# Side-chain mutations in a minibinder against a Plasmodium thioredoxin-like protein

The target is a thioredoxin-like protein from Plasmodium.

Target sequence: MNAFLLLAIVFSFLGFCRSEHNGTPGGNPAQKHQVISNAQELITKIDAEPVKSQYVTYIYHSSICSYCTKVTDSIKGNQHVEIIDFHEDSNLEELVQTEKPIVVLMKNINKGSSIDRSIFFAELNEKGGKIQVPALEIHDFIMYESDEIIKFYKHLIEKVGGGEGDSEESQEE

Starting binder sequence: SIFAVFDFVSKLVAEEFEERAKKIGKNNEKAKKLKEKIAEKFSAFREKAKKLLAEGQNSIAAKEMKKLIKELTKEVKKLL

Folding the sequences together gives this model.
């Protein structure tokens, strides 16, 4: 019985693990979040804002999704990036106390408590209009597609590092 | 699509409920009452979502589902 339930959950997550570019377009009038279709669009929107000392981002992901692993592998170990597991009861203020200028908060949809997973799943559906992982959230923007997310993080790393990591902190006040 | 998401998240809520209800005793009156509430709320959401989707209001249906899941998980946590 538990084995059948576990298999059904795994098959559901495989259906959501895609590198796909046909997601719901931004502009759904009832959503607060804007769905962004590619990295350049997101970069343009983020670069139009004042430079911040720290960028707090979320990734909705599944531990069994190779496209999710591709994203985390591309940024883990980077001197500017802190990757942290996020839970519905996390204290965000504590999590962002790292001195690193890029914080990546991981919302796992296939492991962890059923409360976490039910909330993160419902949040992603509401914010992005579809369940697909990996999905990046920054500010009021949500963007799918592992390759686009990787491009965005590459840009953000270059932005905070001055092209090579000369800045220990990007806070200019 | 939204019903596939709902089937999945409602299953997770039900699993958490059953786990906590087992720990406090399945004959507990609060657990019995919450089980009935969960079943009623899930049924009501299905009917509301059908109407909202027929009216092209997919985003409102998704927002209502998120609100329902957050409400019910808070109540399930109180069983502890």

Every structure and outcome described here is a computed prediction, and none comes from measurement.

## The first helix and positions elsewhere in the binder

The first candidate carries V9P and ranks far lower than the starting design, which remains the incumbent. Val9, in the binder's first helix, rests against target Ser118 and Phe121, whereas the proline variant cannot be placed reliably on the target. Proline lacks the backbone amide hydrogen used in helical hydrogen bonds, so it probably distorts this segment.

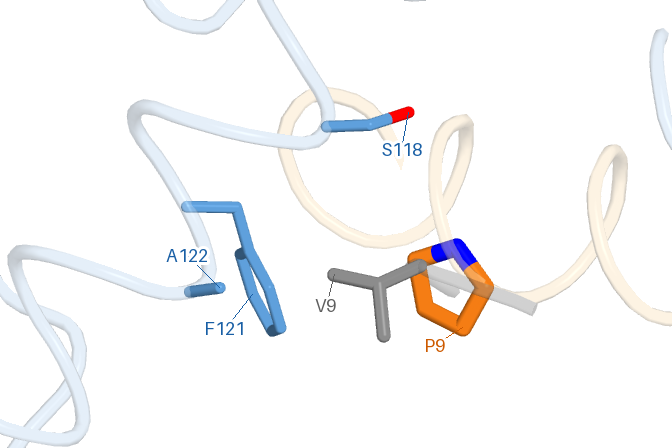
V9P, with the old side chain in gray, the new one in orange, and target Ser118, Phe121 and Ala122 in blue. Throughout, dashed lines are the polar contacts of just the one model drawn; a bond that most other predictions lack is treated as absent in the text.

E36K leaves the ranking essentially unchanged and is not kept. Neither glutamate nor lysine at this site in the binder's second helix holds a contact with the target, which may be why the charge reversal is tolerated.

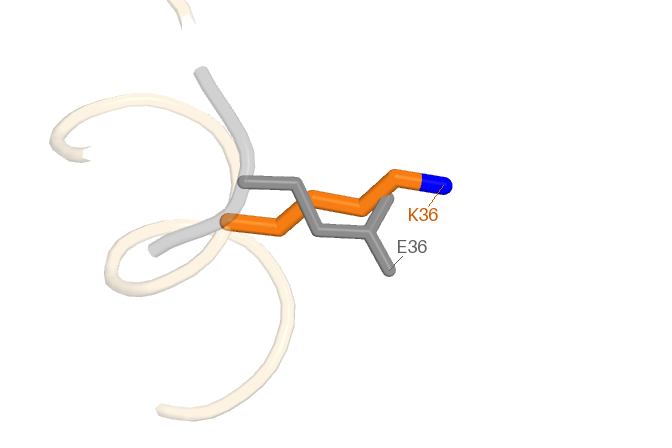
E36K, with no target residue near enough to be drawn.

For R20V, the predicted effect is strongly negative. Arg20, in the binder's first helix, only grazes target Ile115, and valine makes no lasting contact. So small a loss hardly explains the result, although valine's poor helix propensity may contribute.

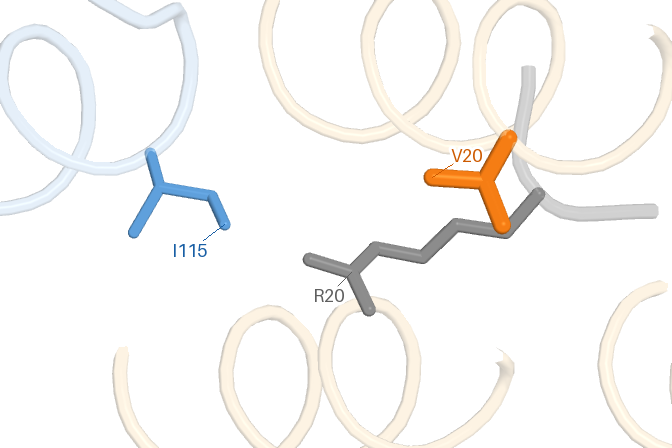
R20V, shown with target Ile115.

The I69N candidate is expected to be a much weaker binder. Ile69, in the binder's third helix, lies against target Ser118 and Ile119, and with asparagine there is no dependable model of the complex. A polar amide is probably a poor substitute for hydrocarbon beside the target's isoleucine.

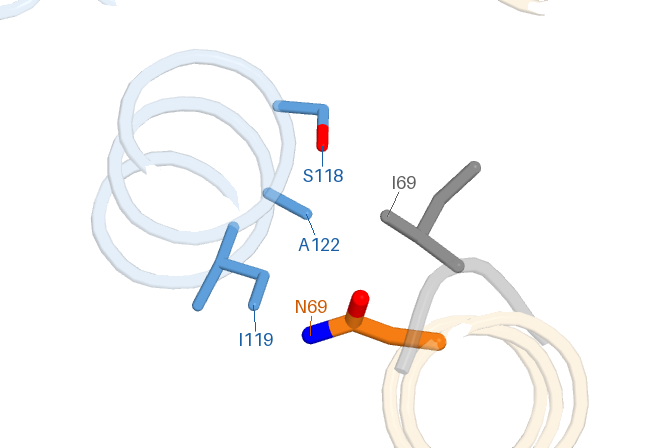
I69N laid onto the earlier design's pose, with target Ser118, Ile119 and Ala122.

## Along the first helix

With D7N the modelled interaction gets stronger, and this candidate becomes the incumbent. Neither Asp7 nor Asn7 of the binder touches the target consistently in this comparison, so contacts do not account for the gain. Removing a negative charge at the edge of the interface is one possible cause.

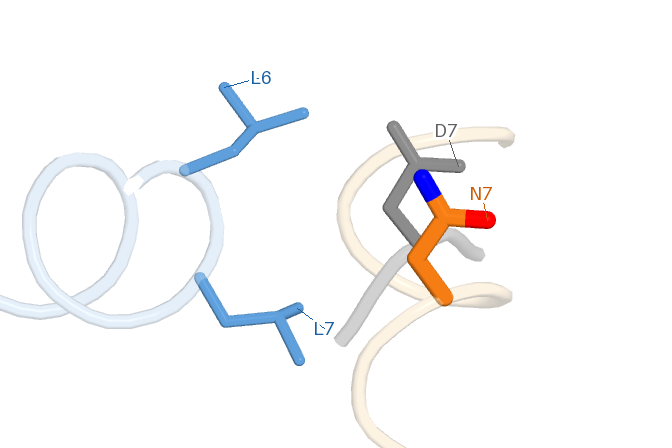
D7N, shown with target Leu6 and Leu7.

Adding E15Y to the new incumbent has a large negative predicted effect. Binder Glu15 only brushes target Ser114, yet the tyrosine variant has no well-defined binding mode. The ring may crowd this margin of the interface, but the contacts leave the cause open.

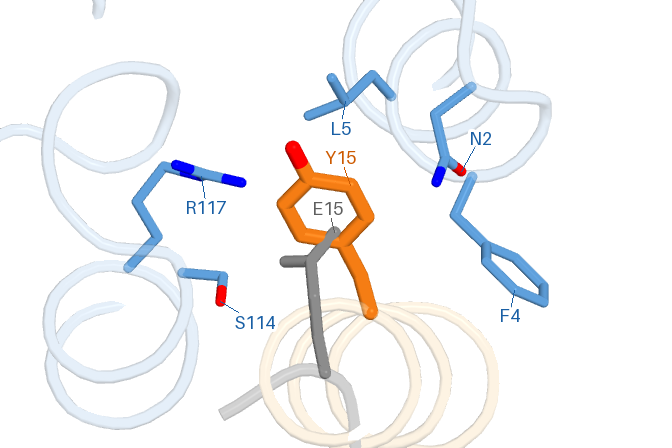
E15Y, shown with target Asn2, Phe4, Leu5, Ser114 and Arg117.

K11G ranks far lower than the incumbent. Binder Lys11 meets target Leu5 in the starting model but has no persistent partner in the incumbent, and glycine has none either. The penalty may instead come from glycine's flexibility, which tends to destabilize helices.

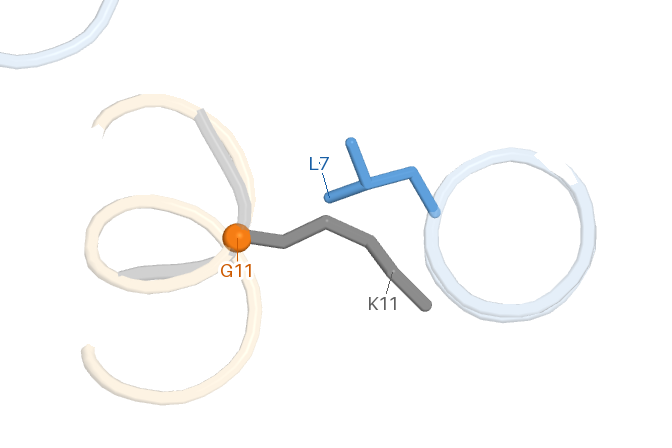
K11G, with the old binder laid onto the new pose and target Leu7 drawn.

The predicted effect of F8Y is positive, and the mutation is carried forward with D7N. Binder residue 8 lies against target Phe121 both before and after, preserving the aromatic pairing. No new hydrogen bond appears to explain the improvement, though the hydroxyl might suit a partly exposed site.

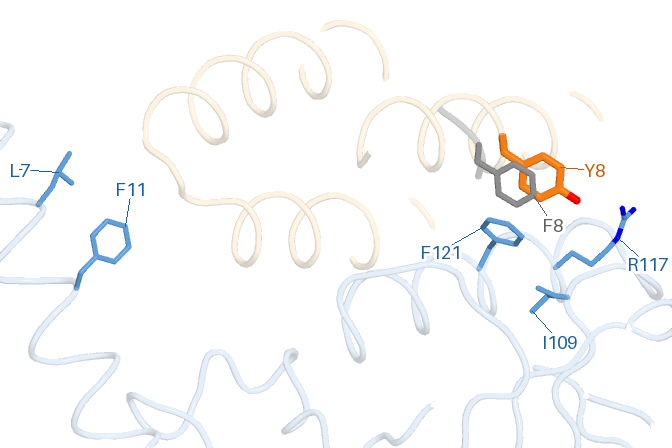
F8Y, shown with target Leu7, Phe11, Ile109, Arg117 and Phe121.

V9P, now made in the D7N/F8Y background, makes the modelled interaction much weaker. This time Pro9 keeps valine's contacts with target Ser118 and Phe121, but the surrounding interface shifts. Binder Glu16 and Met65 pick up target Ser114 and Asn125, while binder Ala62, Ile69 and Lys70 lose their packing against target Glu126, Ile119 and Glu123, respectively. A distorted first helix would fit the results in both backgrounds.

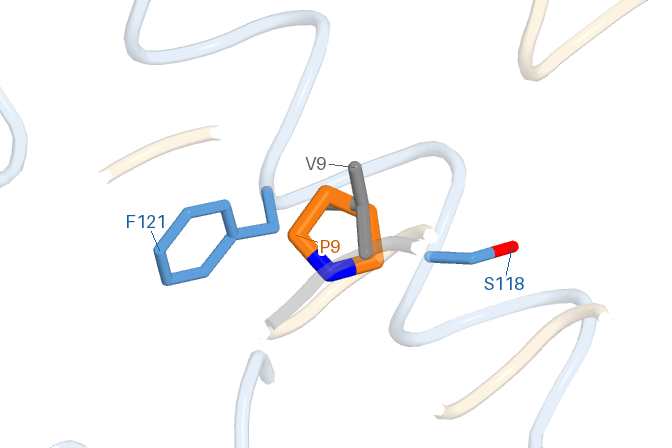
V9P, with the old binder laid onto the new pose beside target Ser118 and Phe121.

## The third helix and the target's glutamates

K66Y yields what is expected to be a stronger binder, making D7N/F8Y/K66Y the incumbent. Binder Lys66 sits against target Ala122, Glu123 and Glu126 and forms a salt bridge with Glu126. Tyrosine covers the same residues and trades that bridge for a hydrogen bond to Glu123. Meanwhile, binder Lys70 loses contact with target Ile119 and Glu123, including its own salt bridge. The broad ring and its hydrogen bond appear to outweigh the lost ion pairs.

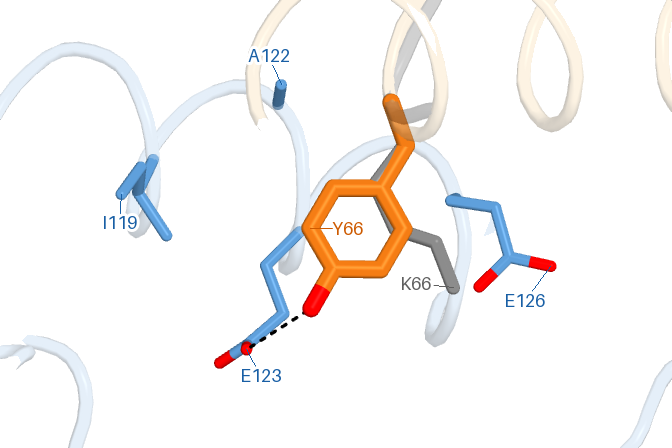
K66Y, with the old binder laid onto the new pose beside target Ile119, Ala122, Glu123 and Glu126.

The candidate with K77D ranks much lower. Binder Lys77 forms a salt bridge with target Glu88 and touches target Ile115, and aspartate retains only the latter contact. New contacts from binder Tyr8 to target Phe13 and from binder Glu16 to target Ser114 do not compensate. The likely cost is the exchange of a long, positive partner for Glu88 for a short, negative side chain.

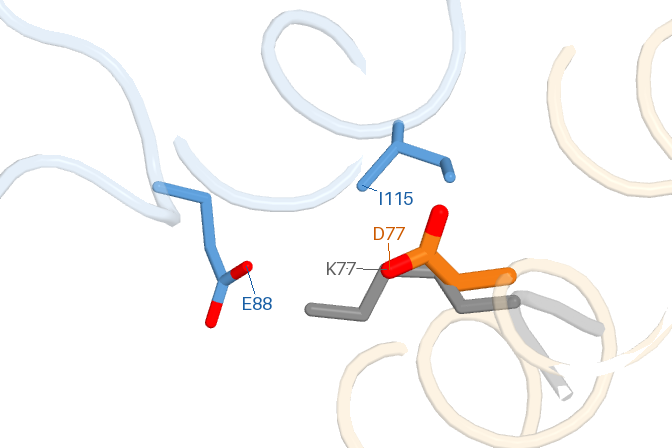
K77D, shown with target Glu88 and Ile115.

## The first helix opposite target Ser114 to Ser118

L12E is predicted to have a strongly negative effect. Binder Leu12 nestles among target Ser114, Arg117 and Ser118, but the glutamate variant finds no convincing position on the target. Although these neighbours are polar and include an arginine, the site seems to favor nonpolar packing, perhaps because burying a carboxylate means stripping away its water.

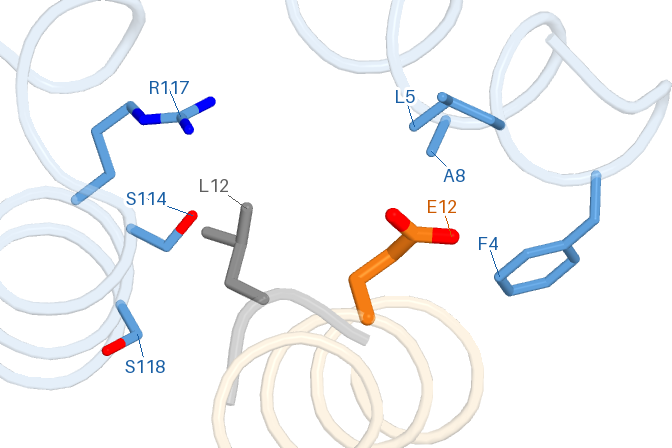
L12E laid onto the earlier design's pose, with target Phe4, Leu5, Ala8, Ser114, Arg117 and Ser118.

With E16F, a far weaker binder is expected. Binder Glu16 leans on target Ile115, and with phenylalanine the placement of the binder becomes uncertain. A hydrophobic neighbour does not guarantee room for a rigid ring, and the flexible glutamate may simply fit better.

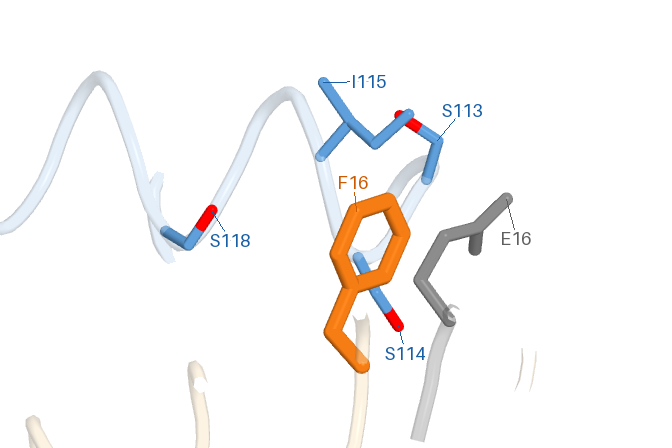
E16F laid onto the earlier design's pose, with target Ser113, Ser114, Ile115 and Ser118.

## The third helix opposite target Ser118 to Glu126

M65S weakens the modelled interaction greatly. Binder Met65 makes only glancing contact with target Asn125, and serine has no stable partner. Elsewhere, binder Ile69 loses target Ala122 while binder Ser59 gains target Asn28. Methionine may therefore matter mainly by supporting the binder's own packing and the position of its third helix.

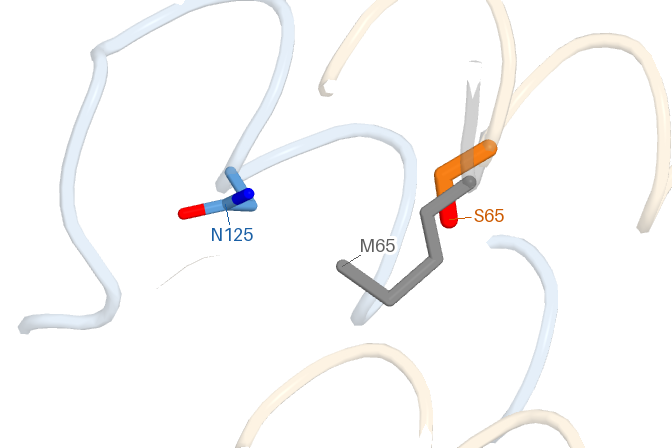
M65S, shown with target Asn125.

I69V ranks about level with the incumbent, so isoleucine stays. Both side chains contact target Ser118, Ile119 and Ala122. Taken with I69N, this suggests that nonpolar character matters more here than the extra carbon of isoleucine.

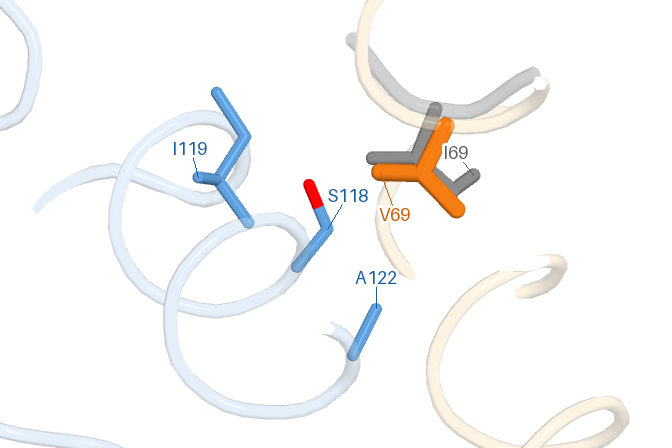
I69V, shown with target Ser118, Ile119 and Ala122.

For Y66E the predicted effect is negative, and tyrosine is retained. Binder Glu66 still reaches target Ala122, Glu123 and Glu126, but it loses the hydrogen bond and brings a negative charge close to both glutamates. Binder Lys63 gains contact with target Glu126, and binder Lys70 returns to target Ile119 and Glu123, without making up the difference. Charge repulsion and loss of the ring plausibly both contribute.

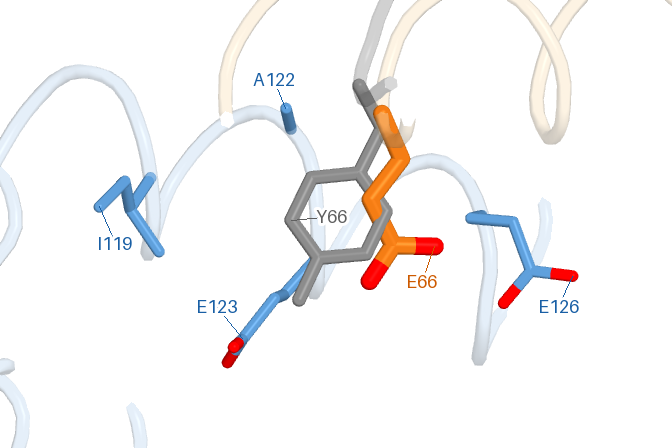
Y66E, shown with target Ile119, Ala122, Glu123 and Glu126.

## The whole interface

The best design carries D7N/F8Y/K66Y. It ranks far higher than the starting design, and its interface is predicted with confidence.

Final binder sequence: SIFAVFNYVSKLVAEEFEERAKKIGKNNEKAKKLKEKIAEKFSAFREKAKKLLAEGQNSIAAKEMYKLIKELTKEVKKLL

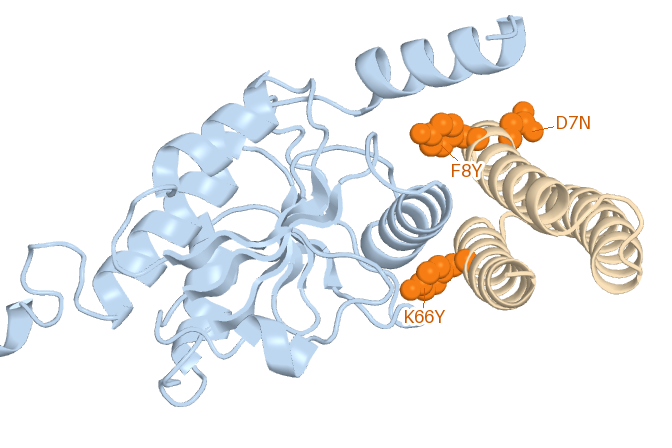
The final complex, with the target in pale blue, the binder in pale orange, and side chains that differ from the start as orange spheres.

The predictions favor a binder whose first and third helices lie along the largely helical target segment from Ser114 to Glu126. On the first helix, they favor tyrosine at position 8 against target Phe121, which binder Val5 and Val9 also contact. Nonpolar Leu12 and flexible Glu16 of the binder cover the start of that segment. Neutral asparagine is preferred to aspartate at position 7, and in the final model binder Ala4, Asn7 and Lys11 meet target Phe11, Phe4 and Leu5, respectively.

On the third helix, the predictions favor tyrosine at position 66 to hydrogen-bond with target Glu123, isoleucine or valine at 69 against target Ile119 and Ala122, and lysine at 77 to pair with target Glu88. Binder Thr73 adds packing against target Ile115 and Ile119, though no alternative is tested there.

Within the binder, the predictions disfavor acidic residues at 12, 66 and 77, asparagine at 69, the aromatic rings tried at 15 and 16, and helix-weakening proline at 9 or glycine at 11. They also favor keeping Arg20 and Met65, where shorter replacements are costly even though the original side chains scarcely reach the target.